The target is calpastatin, with the sequence: MNPEDGIERFISAQQDTYARALEEIRSGRKQSHWMWFVFPQIRGLGFTDYNVYFGLKDLDEAREYLNDPVLGKRLVEVSQAVLGLNGKTALEIFGKPDQRKLRSCMTLFSRIADADPVFGKVLQKYYGGILDEKTISILGTQN

The starting design is a 77-residue minibinder: QSKIEEIEDQVLDHFSVAIMAGLGMEAFQDAIVKLLSKELGISEEELSKKFPKKKSKEEKEIKKLAKEIIKELKKLQ

Predicted starting complex, target first:
Amino acid sequence: MNPEDGIERFISAQQDTYARALEEIRSGRKQSHWMWFVFPQIRGLGFTDYNVYFGLKDLDEAREYLNDPVLGKRLVEVSQAVLGLNGKTALEIFGKPDQRKLRSCMTLFSRIADADPVFGKVLQKYYGGILDEKTISILGTQN
Amino acid sequence: QSKIEEIEDQVLDHFSVAIMAGLGMEAFQDAIVKLLSKELGISEEELSKKFPKKKSKEEKEIKKLAKEIIKELKKLQ
């Protein structure tokens, strides 16, 4: 796997998994393994092969992801599905460690100018509006 | 989040990678030996003796090992 494959790596990974991921979220419980490429994080937070391969390099790649007509729409859609759940914590929905990955993902995309407000709303609802400090730190070193 | 909790999260992430990639128990054990050696300073040889290799692609068997490793890690806290 080459981490420089561009955003097409997400299209390929989601081809047979996105519909299931959305269905699991809407049911209120993540049950299969798709976190790395459905809720991407900034590179540098995890070191498994999938964290490296699916890590977004910087804010420019995150913006490219969000501007993609398929990937951006899906991220907004699945984030809205998370926002729409009631009566559950992020830990109950996602389990460990994915509840932390969700915070990292929402933090990253909330930093994009003119991003859909859903990312900040998920942070407010499930994390008290508190950003993922490791994500912010990594982005700060890239500026 | 403590250092041990970070290692636990990485163990669980390696479990998920092994399952998603269809890699099986041997690949999971190899990744865990390298992770724990790097993070805890225990030799890969010593870790390999503690976690003898076993062939399986069954998610429940790999998950059982992941849970045992996390249980052992909690003893270090």
């Amino acid at each position: 796997m080459n981490p420089e494959d561009g955003i097409e790596r997400f299209i390929s990974a989601q081809q047979d998994t996105y519909a299931r991921a959305l269905e699991e979220i809407r049911s209120g419980r993540k049950q299969s393994h798709w976190m790395w490429f459905v809720f991407p994080q900034i590179r540098g937070l995890g070191f498994t092969d999938y964290n490296v391969y699916f890590g977004l390099k910087d804010l420019d790649e995150a913006r490219e992801y969000l501007n993609d007509p398929v990937l951006g729409k899906r991220l907004v859609e699945v984030s809205q599905a998370v926002l729409g759940l009631n009566g559950k914590t992020a830990l109950e929905i996602f389990g460990k460690p994915d509840q932390r990955k969700l915070r990292s993902c929402m933090t990253l995309f909330s930093r994009i100018a003119d991003a859909d407000p859903v990312f900040g709303k998920v942070l407010q609802k499930y994390y008290g509006g508190i950003l993922d400090e490791k994500t912010i730190s990594i982005l700060g070193t890239q500026n | 989040q403590s250092k041990i909790e970070e290692i636990e999260d990485q163990v669980l992430d390696h479990f998920s990678v092994a399952i998603m990639a269809g890699l099986g128990m041997e690949a999971f054990q190899d990744a865990i030996v390298k992770l724990l050696s790097k993070e805890l300073g225990i030799s890969e040889e010593e870790l390999s003796k503690k976690f003898p290799k076993k062939k399986s692609k069954e998610e429940k068997e790999i998950k059982k090992l992941a849970k045992e490793i996390i249980k052992e890690l909690k003893k270090l806290q």

All structures and changes in binding described here are computational predictions, and none has been checked by experiment.

The first candidate makes the replacements Asp9Leu, Ser16Ala and Glu59Gln in the starting binder. Predicted affinity falls sharply, and no reliable complex is obtained. In the binder's first helix, Asp9 ordinarily lies against target Pro97 and forms a salt bridge with target Arg100, while Ser16 hydrogen-bonds to target His33 and rests against target Trp36. Leucine and alanine cannot make these polar interactions, which plausibly accounts for the loss. Binder Glu59, in the fourth helix, only grazes His33, though its share in the result cannot be separated. The starting design remains the current lead.

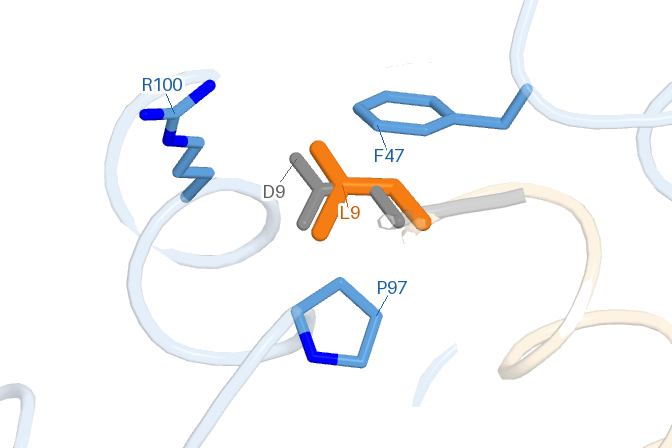
Binder Asp9Leu beside target Phe47, Pro97 and Arg100, with the old side chain in gray, the new one in orange and target residues in blue. Each close-up shows one of several predicted models, with close polar atoms joined by dashes; the description keeps to bonds found in a majority of the models.

Glu6Gln, Asp13Pro and Phe15Leu, all in the binder's first helix, are together predicted to impair binding severely. The candidate cannot be placed on the target with confidence. In the current lead, Asp13 hydrogen-bonds to target Trp36, Thr48 and Asn51 and pairs with target Lys101, despite the nearby negative charge of target Asp98. Proline removes this carboxylate and may also distort the helix. Binder Glu6 gives up the charge that pairs with target Lys134, whereas Phe15 has only a marginal contact with target His33 to lose.

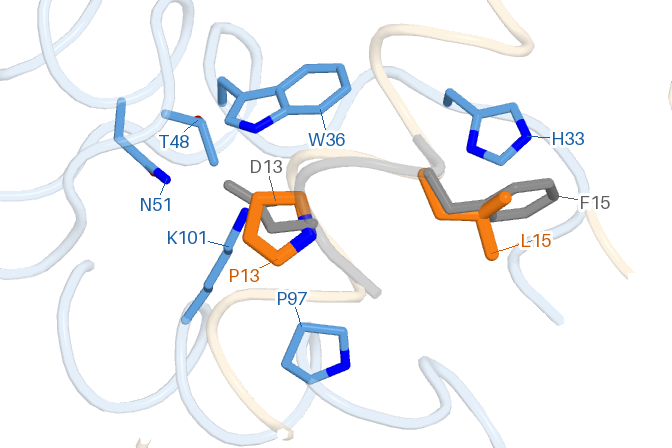
Asp13Pro and Phe15Leu, superimposed on the earlier design's pose, near target His33, Trp36, Thr48, Asn51 and Lys101.

With Met20Ile and Ser48Asn in the binder, predicted affinity is essentially unchanged. Met20, on the first helix, lies against the aromatic target residues Trp36, Phe37 and Tyr50. The shorter, branched isoleucine keeps Trp36 and Tyr50 and exchanges Phe37 for target His33, apparently an even trade. Binder position 48, in the third helix, has no persistent contact with the target in either form. Neither replacement is kept.

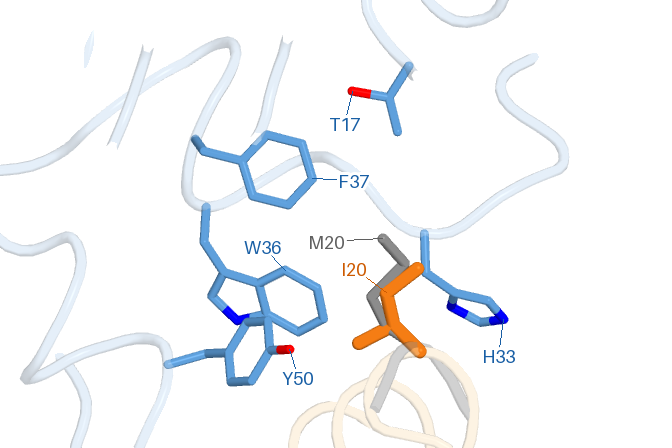
Met20Ile among target His33, Trp36, Phe37 and Tyr50.

The next candidate carries Val17Tyr and Ala21Tyr on the first helix, and its predicted binding is weaker. Binder Val17 fits among target Trp36, Thr48 and Tyr50, of which tyrosine retains only Tyr50. Position 21 trades a glancing contact with Tyr50 for equally faint ones with target Met1 and Phe54. Binder Asp13 also loses its hydrogen bonds, suggesting that the added bulk disturbs the seating of the helix.

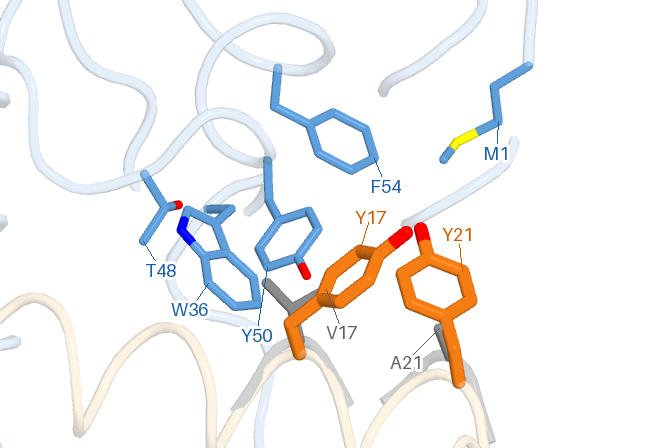
Val17Tyr and Ala21Tyr with target Met1, Trp36, Thr48, Tyr50 and Phe54.

Combining Gln1Tyr, Asp13Val and Phe15Asn is predicted to diminish binding greatly. No dependable bound structure emerges, so any explanation rests on the original contacts. Gln1, in the binder's N-terminal loop, hydrogen-bonds to target Arg100, and binder Phe15 is peripheral. Valine at position 13 can neither pair with target Lys101 nor accept side-chain hydrogen bonds, making it a likely contributor.

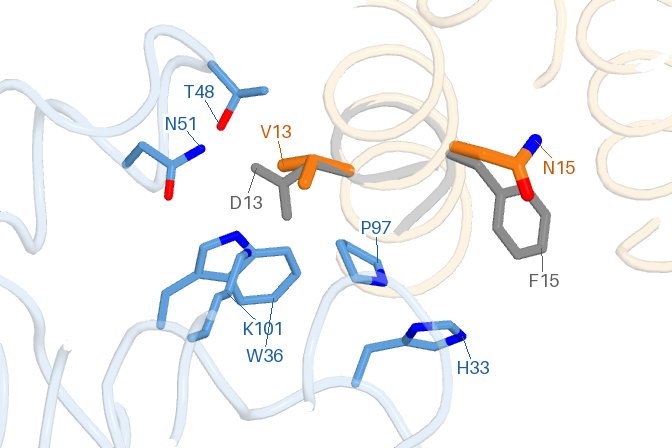
Asp13Val and Phe15Asn, overlaid on the earlier design's pose, with target His33, Trp36, Thr48, Asn51 and Lys101.

When the first helix receives Asp9Glu, Gln10Arg and Asp13Leu, predicted affinity falls steeply and the binding mode becomes uncertain. Glutamate preserves the charge facing target Arg100, although on a longer side chain, and binder Gln10 only brushes target Phe47 to begin with. Leucine resembles aspartate in shape but is nonpolar, so the result again points toward a need for polar chemistry at position 13.

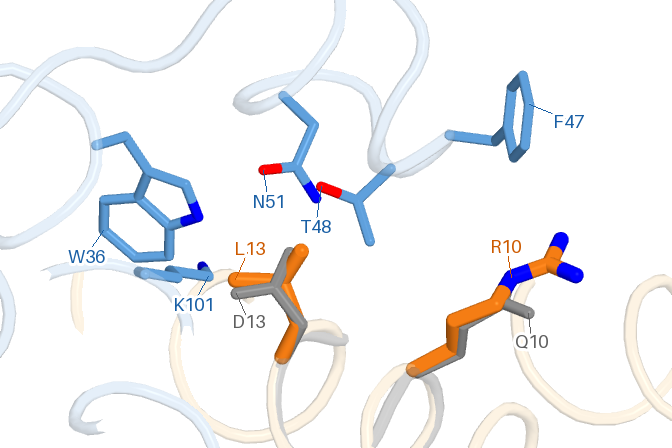
Asp13Leu and Gln10Arg, placed on the earlier design's pose, beside target Trp36, Phe47, Thr48, Asn51 and Lys101.

The pair Phe15Thr and Met20Arg is predicted to improve binding. Binder Arg20 keeps methionine's contacts with target Trp36, Phe37 and Tyr50 and adds target His33. Its long chain and flat, cationic end are well suited to aromatic rings, which may explain the gain, although the replacements are not tested separately. Binder Thr15 makes no lasting contact, and Asp13 loses its hydrogen bond to target Thr48. This candidate becomes the current lead.

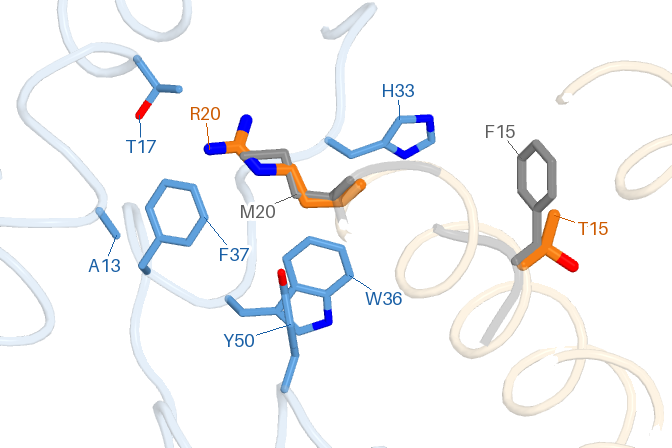
Met20Arg and Phe15Thr with target His33, Trp36, Phe37 and Tyr50.

On this new background, Arg20Ile, Gln29Asn and Glu68Tyr give weaker predicted binding. Isoleucine still meets target His33, Trp36 and Tyr50 but does not reach Phe37. Binder positions 29 and 68, in the second and fourth helices, stay clear of the target before and after. Reduced coverage of the aromatic patch is the most visible explanation, though effects within the binder cannot be excluded.

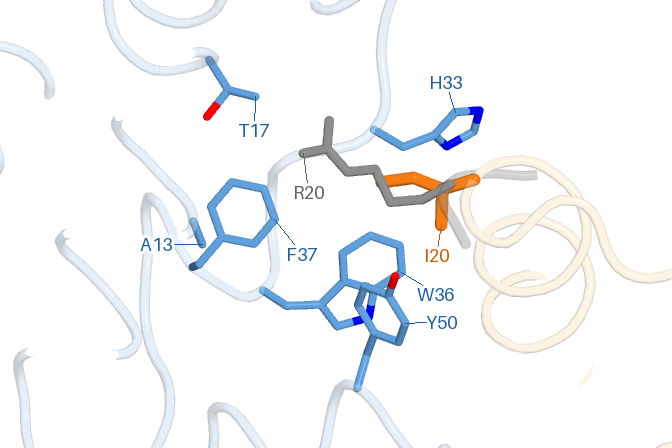
Arg20Ile beside target His33, Trp36, Phe37 and Tyr50.

A candidate bearing Thr15Tyr, Arg20Ile and Glu58Asp has about the same predicted affinity as the current lead and is not adopted. Position 20 again loses target Phe37, but Tyr15 now lies against target His33, and binder Leu12 gains target Pro97. Binder Asp13 shifts its packing from target Thr48 to Trp36 and loses its hydrogen bonds to Trp36 and Asn51, while binder Lys74 approaches the like-charged target Lys96. Loop position 58 stays off the interface. The gains and losses appear to cancel.

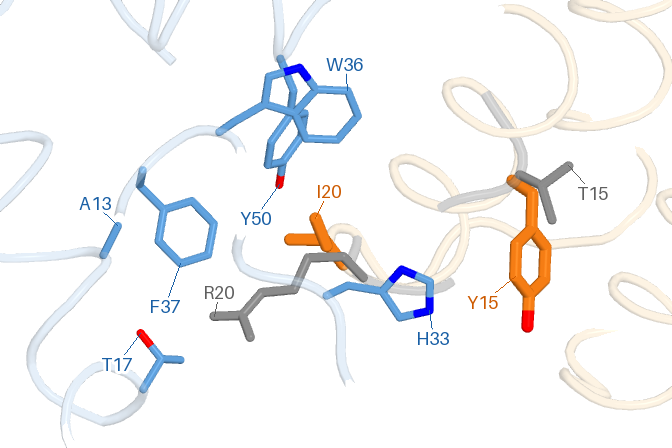
Arg20Ile and Thr15Tyr near target His33, Trp36, Phe37 and Tyr50.

With Arg20Ile, Ser48Asn and Glu58Asp, predicted affinity falls. Contact with target Phe37 is lost once more, and neither binder position 48 nor 58 engages the target. This candidate differs from the preceding one only at positions 15 and 48, which suggests that the packing of Tyr15 on target His33 helps offset the removal of arginine.

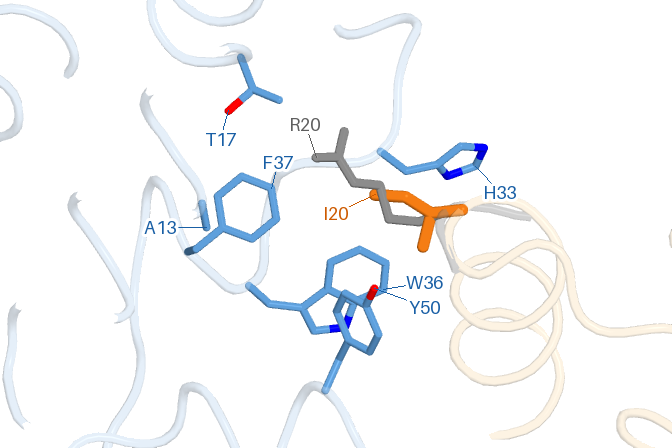
Arg20Ile with target Ala13, Thr17, His33, Trp36, Phe37 and Tyr50.

The replacements Asp13Thr, Ile19Gln and Arg20Ile make predicted binding far weaker, leaving no trustworthy model of the complex. In the current lead, Asp13 hydrogen-bonds to target Trp36 and Asn51 and pairs with target Lys101, while Ile19 offers a nonpolar surface to target His33. Threonine can hydrogen-bond but has no charge, and glutamine makes position 19 polar. Since other candidates accommodate Ile20, the changes at 13 and 19 are the likelier causes.

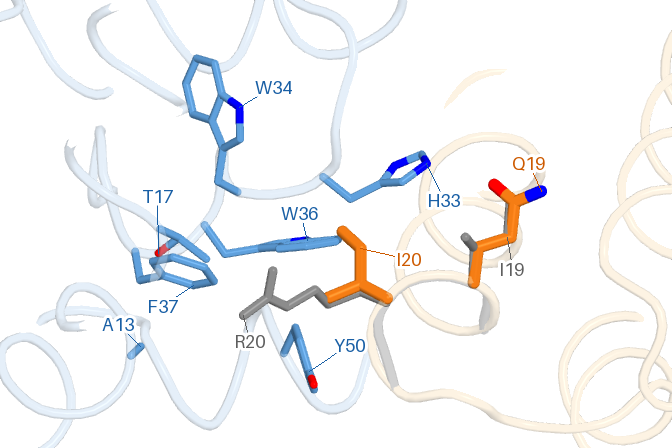
Arg20Ile and Ile19Gln, superimposed on the earlier design's pose, with target His33, Trp34, Trp36, Phe37 and Tyr50.

Introducing Gln1Met, Ser16Asp and Ala21His is predicted to impair binding heavily. Binder Met1 still touches target Arg100, and new hydrogen bonds form from His21 to target Tyr50 and from Arg20 to the backbone of target His33. Binder Asp16, however, stays against target His33 and Trp36 without serine's hydrogen bond to His33, and it brings a negative charge close to target Asp98. That repulsion, with the cost of shielding a carboxylate from water, may outweigh the added bonds.

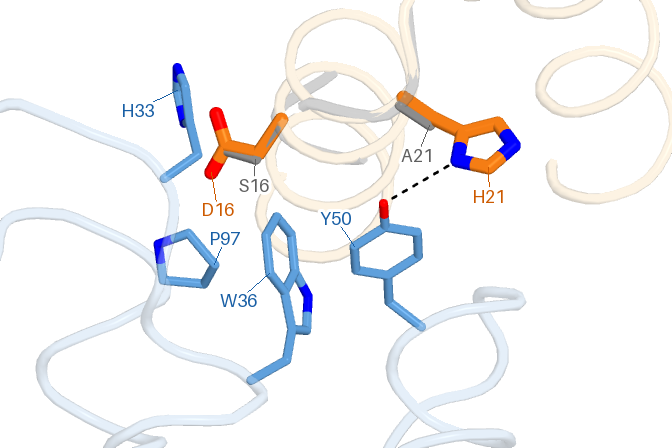
Ser16Asp and Ala21His beside target His33, Trp36, Tyr50 and Pro97.

Together, Thr15Tyr, Arg20Ile and Ser37Asn are predicted to boost binding. As in the earlier candidate with Tyr15 and Ile20, the tyrosine meets target His33, Leu12 gains target Pro97, and position 20 loses target Phe37. Binder Asp13 again moves its packing from target Thr48 to Trp36 and gives up its hydrogen bonds to Trp36 and Asn51. Here, however, binder Glu59 hydrogen-bonds to His33, and no approach of binder Lys74 to target Lys96 appears. These differences may matter, but binder position 37, in the second helix, has no stable target contact, so its role is unclear. All three replacements pass into the current lead.

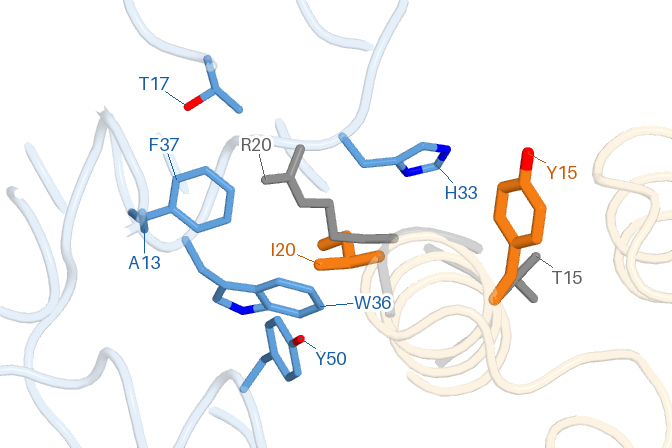
Arg20Ile and Thr15Tyr among target His33, Trp36, Phe37 and Tyr50.

Ser16Asp, Val17Tyr and Ile20Met come next, and predicted affinity falls a long way. Binder Asp16 again lacks the hydrogen bond to target His33 and sits near target Asp98. Tyr17 gains packing and a hydrogen bond with target Asp49 but leaves target Trp36, while Met20 keeps isoleucine's partners. Binder Tyr15 and Ile19 both lose His33. New contacts from binder Gln1 and Asp9 to target Arg100, and a hydrogen bond from Asp13 to Trp36 in place of packing, evidently do not compensate. The result is consistent with a preference for compact, uncharged residues at 16 and 17.

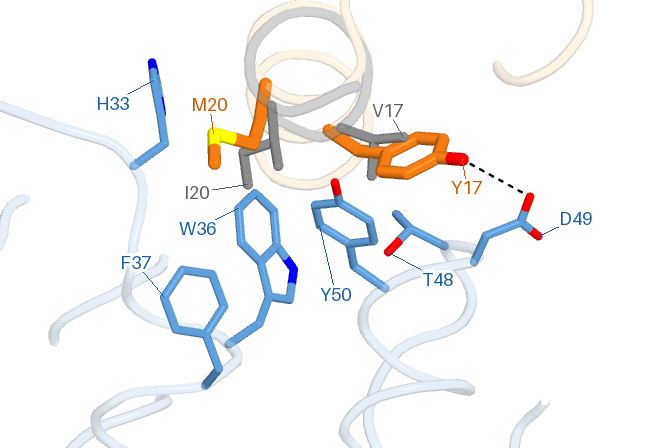
Val17Tyr and Ile20Met with target His33, Trp36, Phe37, Thr48, Asp49 and Tyr50.

For Glu6Gly with Glu59Arg, predicted binding is much weaker, and the binder has no well-defined position on the target. Glu6 makes no steady contact in the current lead, but glycine could destabilize the first helix. Arginine at 59 reverses the charge of a residue that hydrogen-bonds to target His33. Either replacement, or both, could be responsible.

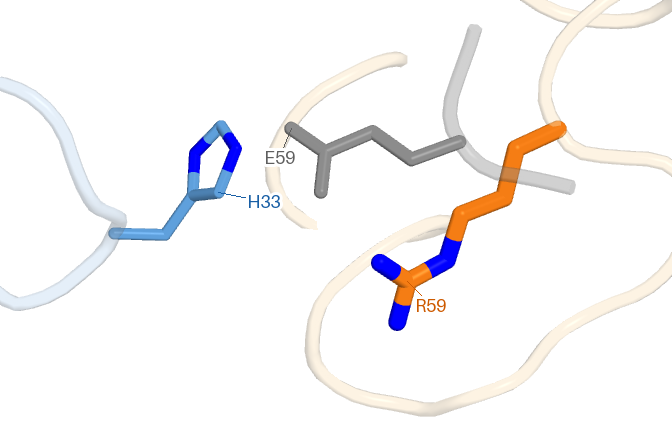
Glu59Arg beside target His33.

Met25Asn, Gln29Asn and Ile32Val alter the binder's second helix, and predicted affinity rises. None of these positions has a persistent contact with the target before or after, and binder Glu59 loses its hydrogen bond to target His33, so that bond appears dispensable. The contacts do not explain the gain, although an effect on the binder's own fold is conceivable. The candidate becomes the current lead.

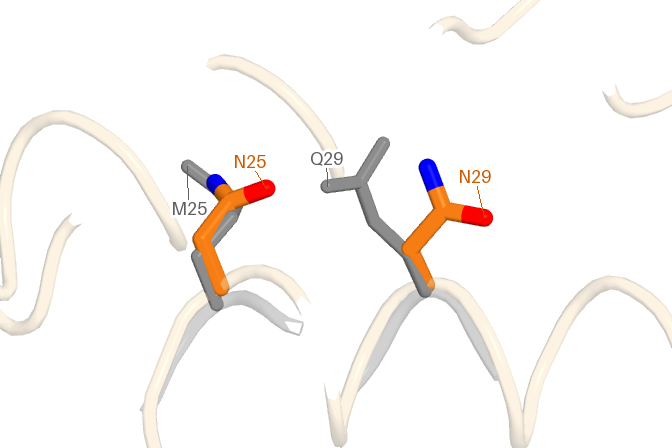
Met25Asn and Gln29Asn, with no target residue near enough to be shown.

Glu5Ile and Ile19Tyr, both on the first helix, are predicted to diminish binding drastically, and no convincing complex results. Binder Glu5 only skims target Arg100, whereas Ile19 lies directly against target His33. A tyrosine may be too large for a site already flanked by binder Tyr15, Ser16 and Ile20, although removing the charge at position 5 may also contribute. The current lead stands.

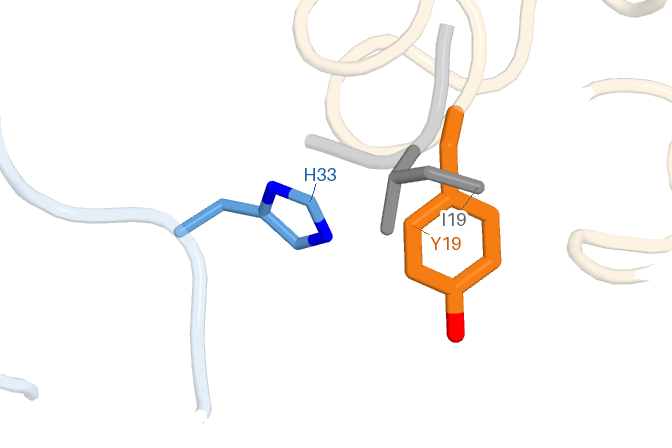
Ile19Tyr beside target His33.

The best design overall carries Phe15Tyr, Met20Ile, Met25Asn, Gln29Asn, Ile32Val and Ser37Asn. Its predicted binding is far stronger than that of the starting design, and its interface is modelled with confidence. Its sequence is: QSKIEEIEDQVLDHYSVAIIAGLGNEAFNDAVVKLLNKELGISEEELSKKFPKKKSKEEKEIKKLAKEIIKELKKLQ

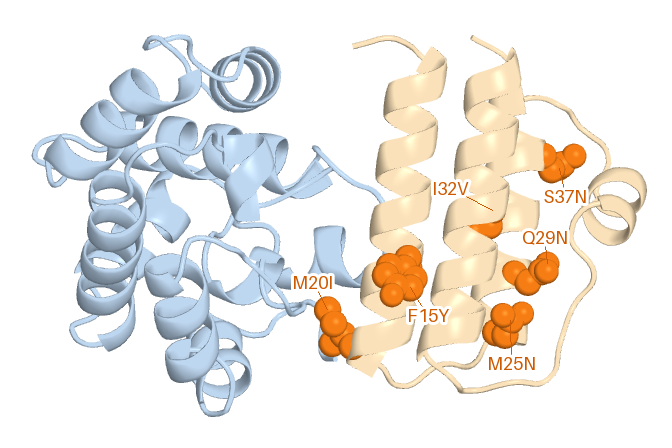
The whole final complex, with the target in pale blue, the binder in pale orange and side chains that differ from the start as orange spheres.

The predictions favor a binder that engages calpastatin mainly through one helix, with acidic residues followed by largely nonpolar ones. In the final model, binder Glu6, Asp9 and Asp13 pair with target Lys134, Arg100 and Lys101, respectively, and Asp13 also hydrogen-bonds to target Asn51. Every candidate lacking Asp13 fares far worse, though each carries other replacements too. Binder Gln1, Leu12 and His14 add packing around these pairs. Against the target's aromatic patch of His33, Trp36, Phe37 and Tyr50, the favored binder residues are a small hydrogen-bonding serine at 16, a compact valine at 17 and isoleucine at 19. Position 20 depends on context: arginine does well alongside Thr15, and isoleucine alongside Tyr15, reaching the whole patch in the final model.

The predictions disfavor candidates with proline or glycine in this helix, a negative charge at binder position 16 near target Asp98, or bulky rings at 17 and 19. They also suggest that a new hydrogen bond may not repay disruption of these central contacts, and that positions away from the interface, such as those in the second helix, are worth varying.